User: The target is a DUF4468 domain-containing protein: MKRIMLLVLFMPLMGLSQIKTVPAPVKKNPIKKQLMDSVLFKGVNKLLIENDKSVNQNLFLLQTALVNRGYQVSINRKLFRISTKDSIIEGGRAAYVFNGQINANSIELSGKYNLKAVTSILGESDHIFKYDIEYSGAEKALSKKLFALLMEIANDIHGKKIYIDETRKKRGTIF

The starting minibinder is: SEEEFRRKIEEYIRSLRRLLKIKDDMTSSEKKDIARYIMRLKELADRHGFRDESRALADLLEELQ

In silico complex, binder last:
């Protein structure tokens, strides 16, 4: 007797075009702490940018910020959503995407990542470890590094910047 | 077949070893999820008498600490 449904890590093919670049630093100066209008807290997984731009202006702004950083984007113009294509990192052991919901007067920026153990386990599509990008973990935790990239993207776009924990429906204290 | 199942467990062990090379970049929650997965695989290996595979999985649990 056998026929065991295995819980498996789902992996894409090995690391080929990896993103190795150091994220562009949010340069410089004492004004950097004024780039976010909300108090950062453990578990933040969404950045809300509030501004005075139309939905089409906000779409262009986020698209430009992502493309300028080297991401390939997929745009759903009916739902006003932007997603990046998977960025393969860590030699194929992990991948991430950024997502944006575009509205008049706001942009919601978030992301997801997964940990992948193997290249060629077929038929095991639900056996990867998937997570929201969030501000948590130790200094070098992948999630925290990816969250810093989200913050840098948000800082390319003018507006009031608010930290959100969408899972617990919390907002960071403003100012 | 039981031999096919053994080969799949060995494949998963290899993939987990590869993943654990980035264990220092993992959060405690991620490590806990992965450890739980390894323990379930070990239970399956033990149930089928796959002693080498069970030992390899125990080693992976220890490494993940």
């Amino acid at each position: 007797m056998k026929r065991i449904m295995l819980l498996v890590l789902f992996m894409p093919l090995m690391g080929l075009s990896q993103i190795k670049t150091v994220p562009a630093p949010v340069k410089k100066n004492p004004i950097k702490k004024q780039l976010m209008d909300s108090v950062l807290f453990k578990g933040v997984n969404k950045l809300l940018i509030e501004n005075d731009k139309s939905v089409n202006q906000n779409l262009f702004l986020l698209q430009t910020a992502l493309v300028n950083r080297g991401y390939q984007v997929s745009i759903n113009r009916k739902l006003f959503r932007i997603s990046t294509k998977d960025s393969i990192i860590e030699g194929g052991r992990a991948a991430y995407v950024f997502n944006g919901q575009i509205n008049a007067n706001s942009i919601e920026l978030s992301g997801k990542y997964n940990l992948k153990a193997v290249t060629s386990i077929l038929g095991e599509s639900d056996h990867i470890f998937k997570y929201d990008i969030e501000y948590s973990g130790a200094e070098k935790a992948l999630s925290k590094k990816l969250f810093a990239l989200l913050m840098e993207i948000a800082n390319d776009i003018h507006g009031k910047k608010i930290y959100i924990d969408e899972t617990r429906k919390k907002r960071g204290t403003i100012f | 077949s039981e031999e096919e199942f053994r080969r799949k467990i060995e494949e998963y062990i290899r993939s987990l070893r590869r993943l654990l090379k980035i264990k220092d970049d993992m959060t405690s929650s991620e490590k806990k999820d992965i450890a739980r997965y390894i323990m379930r695989l070990k239970e399956l290996a033990d149930r089928h008498g796959f002693r080498d595979e069970s030992r390899a999985l125990a080693d992976l649990l220890e490494e993940l600490q």

All structures and effects here come from comparing computed predictions, not from measurements. What do F5→I, R14→L and I34→F do to the binder in the first trial?

Reply: Together they are predicted to make it bind far worse. Binder I34 rests against target F129, while F5 and R14 have no consistent partner. The variant cannot be placed reliably on the target. Crowding at position 34 is plausible, but the mutations are not separated. The start remains the incumbent, the design on which new mutations are made.

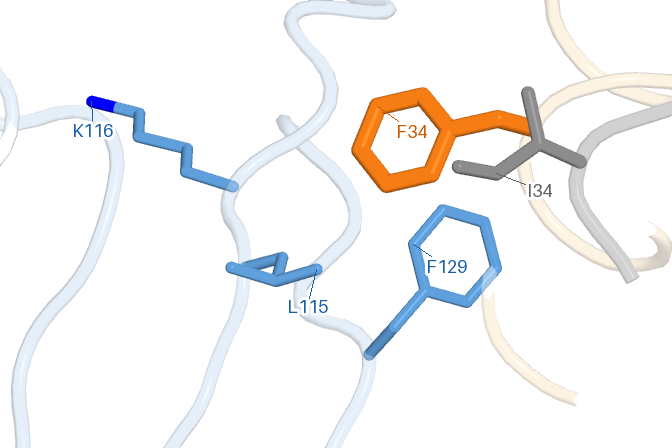
Binder I34→F beside target L115, K116 and F129, with the old side chain gray, the new one orange and target residues blue. These views use one predicted model apiece and draw its polar contacts as dashes; a bond that most other predictions lack is treated as absent in the text.

User: What about S1→G, F5→Y and S15→I?

Reply: This variant is also predicted to bind far worse, with no dependable placement. Of these binder residues, only S15 originally has a steady contact, with target V118. A branched isoleucine may not fit there, though the other mutations could contribute.

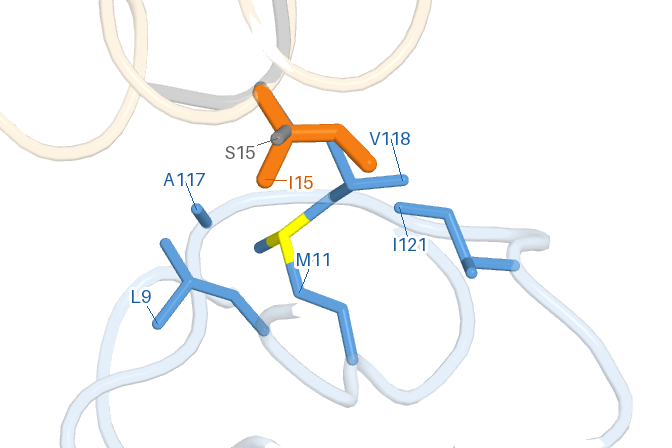
Binder S15→I, overlaid on the earlier pose, near target A117, V118 and I121.

User: How does L16→F fare?

Reply: It is predicted to bind far better and becomes the incumbent. Leucine only grazes target A117, whereas phenylalanine packs against both A117 and F129. The binder shifts, and its L19 loses contact with target F129. The larger ring probably reaches a hydrophobic patch that leucine cannot fill.

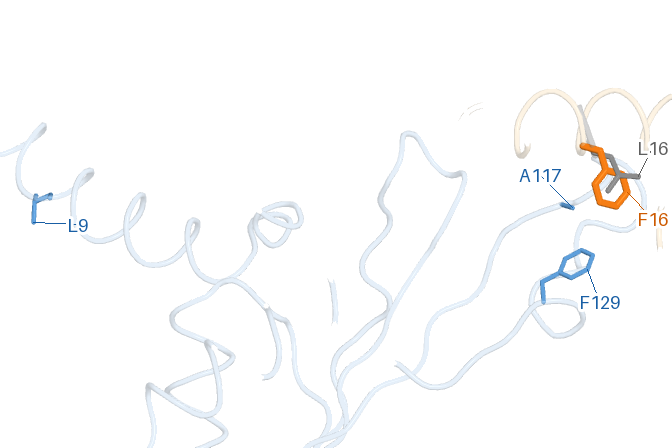
Binder L16→F with target A117 and F129.

User: With F16 in place, what does K21→M do?

Reply: Predicted binding is about the same, so K21 stays. Both side chains lie against target R93, suggesting that a long, flexible chain serves here with or without a charge.

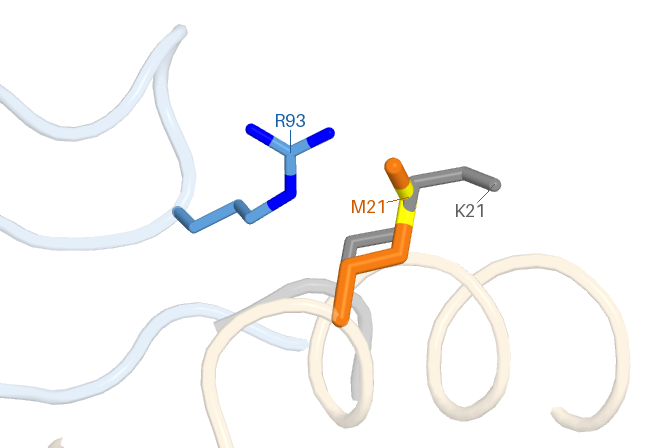
Binder K21→M next to target R93.

User: And E11→M?

Reply: The variant is expected to bind about as well as the incumbent and is not kept. Glutamate leans on target T119, while methionine merely brushes target I121. The added hydrophobic surface seems to find little to cover.

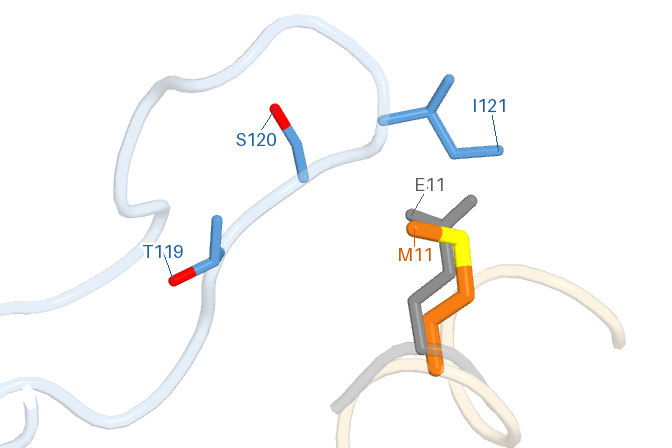
Binder E11→M near target T119, S120 and I121.

User: What happens with D33→F?

Reply: The design is predicted to bind much worse. Binder D33 sits against target F129 and hydrogen-bonds to target Y131, and with phenylalanine no trustworthy complex emerges. Aromatic neighbours might seem to invite another ring, but it cannot replace the carboxylate's hydrogen bond, and it may be too bulky.

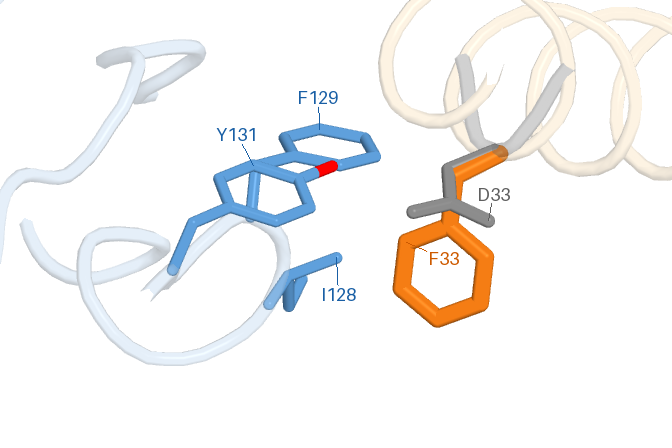
Binder D33→F, overlaid on the earlier pose, with target I128, F129 and Y131.

User: What does the trial of E30→I show?

Reply: Predicted binding is far worse. Binder E30 hydrogen-bonds to target Y113 and lies against Y113, L115 and Y131. The variant's position is uncertain, but isoleucine presumably lacks both the reach and the polar tip that this site uses.

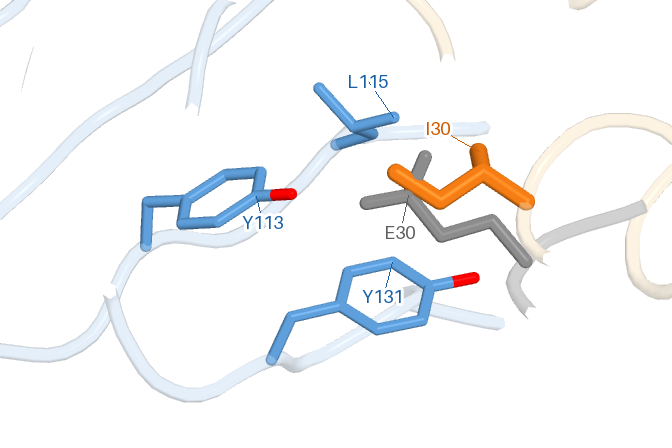
Binder E30→I among target Y113, L115 and Y131.

User: How about I22→T?

Reply: It is predicted to bind far worse, without a reliable bound arrangement. Binder I22 packs against target E90 and R93. Charged side chains have hydrocarbon stems, and the smaller, more polar threonine probably covers them less well.

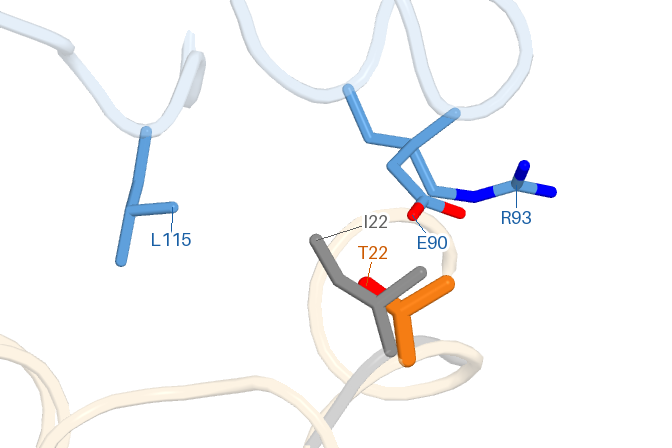
Binder I22→T, overlaid on the earlier pose, with target E90, R93 and L115.

User: What is the effect of I34→A?

Reply: Much worse binding is predicted. Isoleucine contacts target F129, and the alanine variant has no convincing placement. A lone methyl group likely falls short of that ring, and this single mutation shows that position 34 matters by itself.

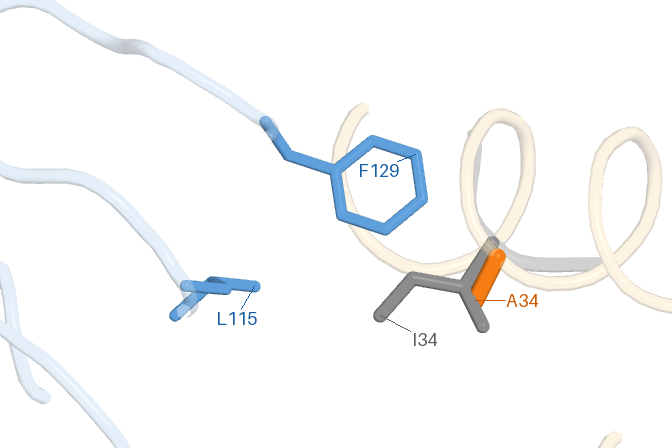
Binder I34→A beside target L115 and F129.

User: What if S15→E, R18→E and K21→E come together?

Reply: The combination is predicted to bind far worse, and its geometry is unresolved. In the incumbent, S15 touches target A117 and hydrogen-bonds to the V118 backbone. Binder R18 bonds to the target G91 backbone, and both R18 and K21 lean on target R93. Glutamates could disrupt those bonds, but no one mutation can be blamed.

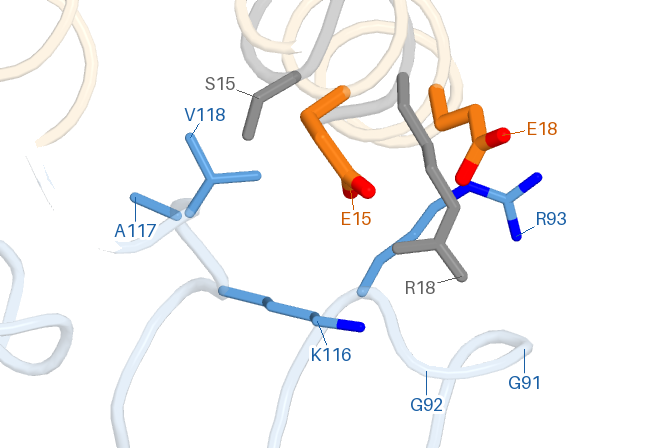
Binder S15→E and R18→E near target G91, R93, A117 and V118.

User: And R18→L alone?

Reply: It is predicted to bind worse, so R18 stays. Arginine packs against target R93 and makes backbone hydrogen bonds with G91 and R93, whereas leucine hardly reaches R93. Binder L19 also loses target L115, and binder K21 loses target R93. Arginine's contacts apparently outweigh the cost of lying near another positive charge.

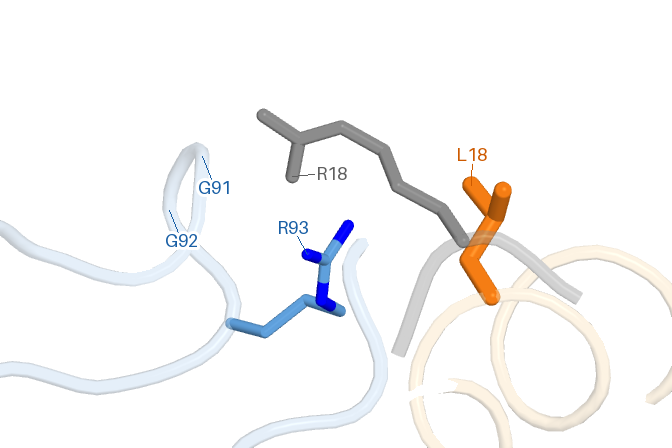
Binder R18→L with target G91, G92 and R93.

User: What does D25→L do?

Reply: This variant is predicted to bind far better and takes over as incumbent. Aspartate forms a salt bridge with target K145 but sits near the negative E90. Leucine gives up that bridge, packs against target E90 and K140, and retains the backbone hydrogen bond with L142. Binder S15 gains a bond to the backbone of target A117, which binder L19 now touches too. Reduced repulsion and added packing probably more than repay the lost bridge.

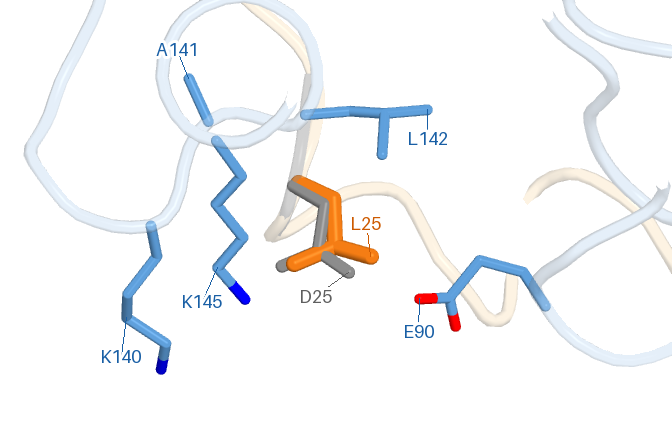
Binder D25→L among target E90, K140, L142 and K145.

User: On the design carrying F16 and L25, how does K21→E fare?

Reply: Predicted binding hardly changes, and the incumbent stays. Glutamate keeps the packing against target R93 and replaces a like-charge pairing with a salt bridge, while binder S15 gains contact with target V118. The contacts look more favorable, so they do not explain the flat result.

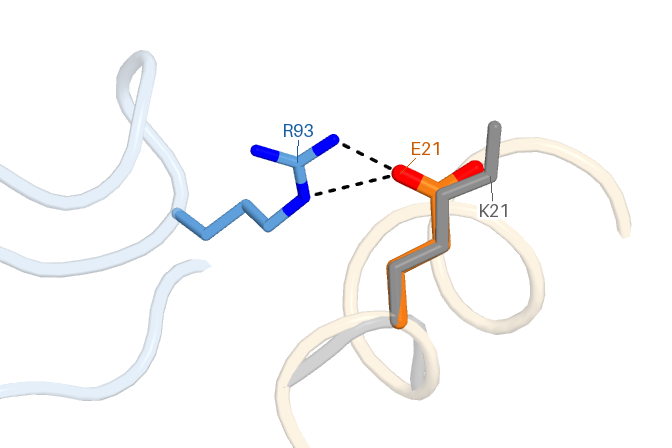
Binder K21→E next to target R93.

User: What about K21→R, I22→V and L25→G?

Reply: They are predicted to make the design bind far worse, leaving no credible placement. Valine shortens the side chain lying on target E90 and R93, and arginine keeps a positive charge near R93. Glycine removes the side chain covering target E90 and K140 and may loosen the helix. Lost packing is a likely cause, though the shares are unknown.

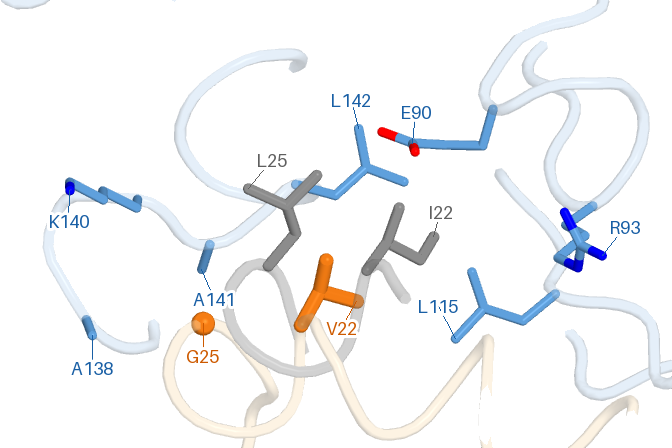
Binder L25→G and I22→V near target E90, R93, K140 and L142.

User: What happens with L41→I?

Reply: It is predicted to bind about equally well and is not carried forward. Neither side chain holds a steady contact with the target, which fits the outcome, although binder L19 slips away from target A117.

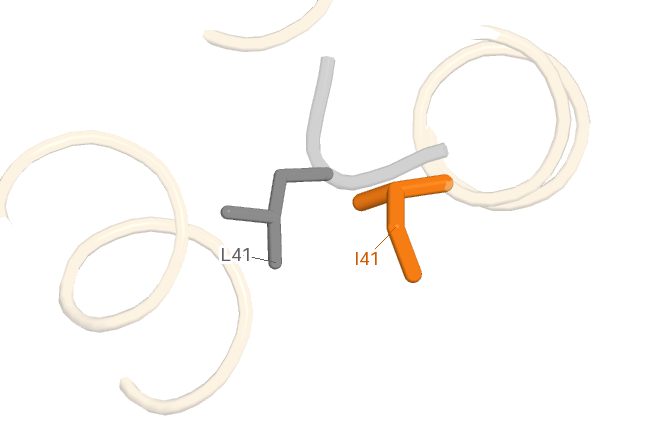
Binder L41→I, with no target residue near enough to be drawn.

User: And E30→F?

Reply: The prediction is for far worse binding, with no well-defined complex. Phenylalanine cannot reproduce glutamate's hydrogen bond to target Y113. Since isoleucine also fares badly, hydrophobic bulk seems no substitute for the carboxylate here.

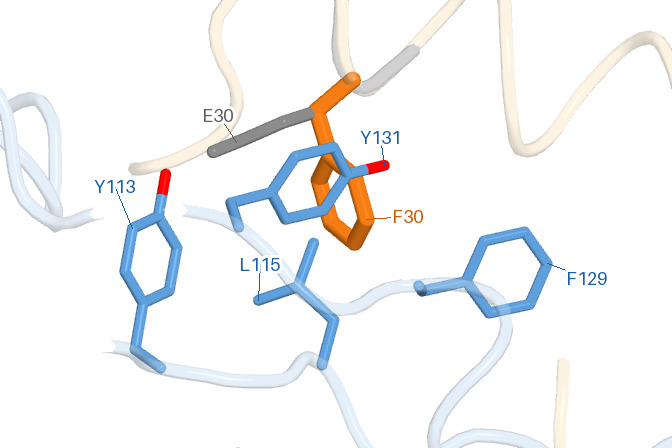
Binder E30→F, overlaid on the earlier pose, with target Y113, L115 and Y131.

User: How does a trial of Y12→A, Y37→A and L41→I turn out?

Reply: It is predicted to bind better, and all three mutations enter the incumbent. Binder Y12 packs against target V118, which A12 only skims. Binder A37 keeps the tyrosine's contact with target F129 but loses I128, and binder I41 now meets target I121 and L122. Elsewhere, binder E11 and S15 gain target V118 and binder F16 gains T119, while the S15 bond and L19 packing to target A117 disappear. Because L41→I alone changes little, removing the bulky tyrosines may let the target settle closer, but neither alanine is tested separately.

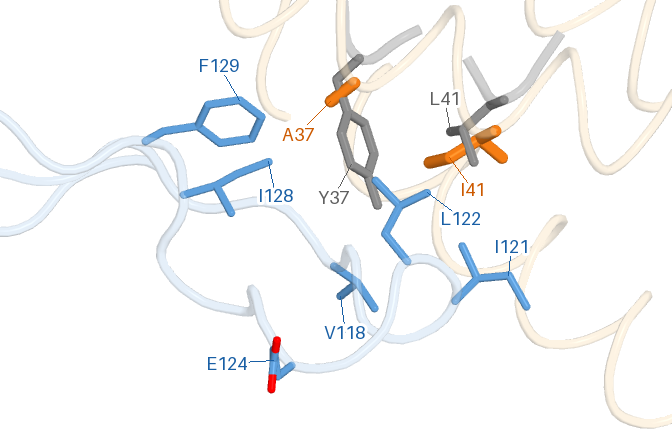
Binder Y37→A and L41→I with target I121, L122, I128 and F129.

User: From there, what do I22→E, D24→Q and L25→R do?

Reply: The variant is predicted to bind far worse. Binder E22 loses target R93 and puts a negative charge against E90. Binder R25 keeps target K140 and the L142 backbone bond but loses E90, while position 24 only grazes K140 either way. The binder also loses R18's bond to target G91, K21's contact with R93 and M26's with L115. Charging the hydrophobic pair at 22 and 25 is the likely cause, though nothing is isolated.

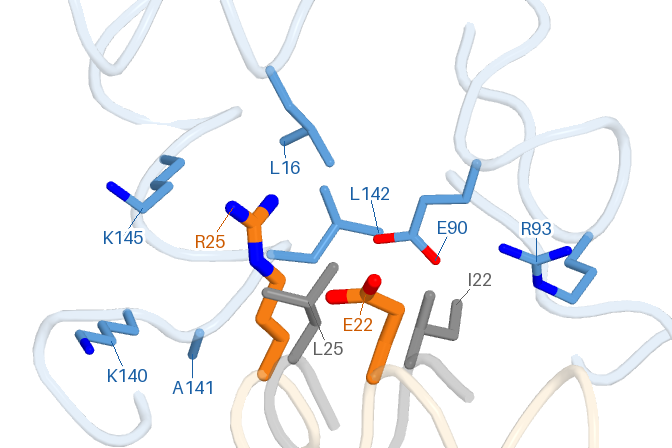
Binder L25→R and I22→E near target E90, R93, K140 and L142.

User: What about E11→F, S15→T and L25→F?

Reply: Predicted binding is essentially unchanged, so the incumbent holds. Each new residue keeps its predecessor's partners: F11 meets target V118, T15 meets target A117 and V118 with the hydrogen bond intact, and F25 meets target E90, K140 and L142. Binder L44 gains target I121 without evident benefit.

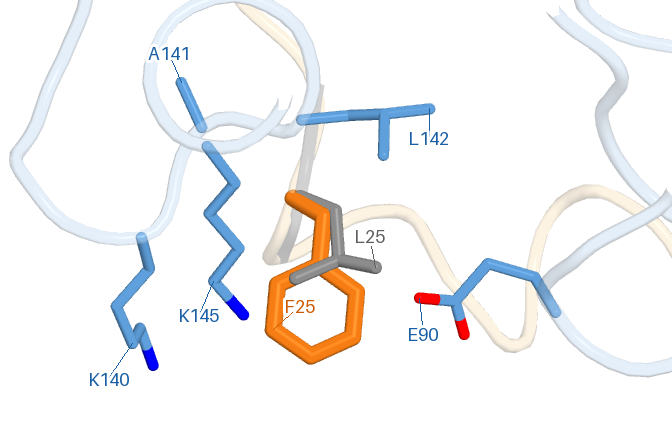
Binder L25→F among target E90, K140 and L142.

User: Which design is best overall?

Reply: It carries Y12→A, L16→F, D25→L, Y37→A and L41→I, and is predicted to bind far better than the start, with a confidently modelled interface. Its sequence is: SEEEFRRKIEEAIRSFRRLLKIKDLMTSSEKKDIARAIMRIKELADRHGFRDESRALADLLEELQ

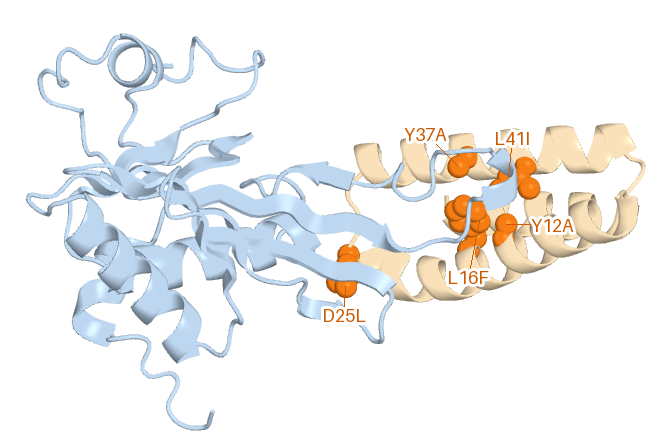
The final complex, with the target pale blue, the binder pale orange and side chains that differ from the start as orange spheres.

User: What does this target want from a binder?

Reply: On the binder's first helix, the predictions favor phenylalanine at 16 against target A117 and F129, isoleucine at 22 against target E90 and R93, and a large hydrophobic residue at 25 against target E90 and K140. They also favor hydrogen bonds to the target backbone, from arginine at 18 and a small hydroxyl-bearing residue at 15. Positions 11 and 21 tolerate varied chemistry.

On the second helix, they favor acidic E30 and D33 bonding to target Y113 and Y131, and I34 against target F129. Alanines at 12 and 37 with isoleucine at 41 are favored as a set, bringing the binder against target I121 and L122.

The predictions argue against hydrophobic replacements at 18, 30 and 33, and against shrinking 22 or 34. Less directly, the combined mutations suggest avoiding bulk at 15, an acid at 22, and glycine or arginine at 25.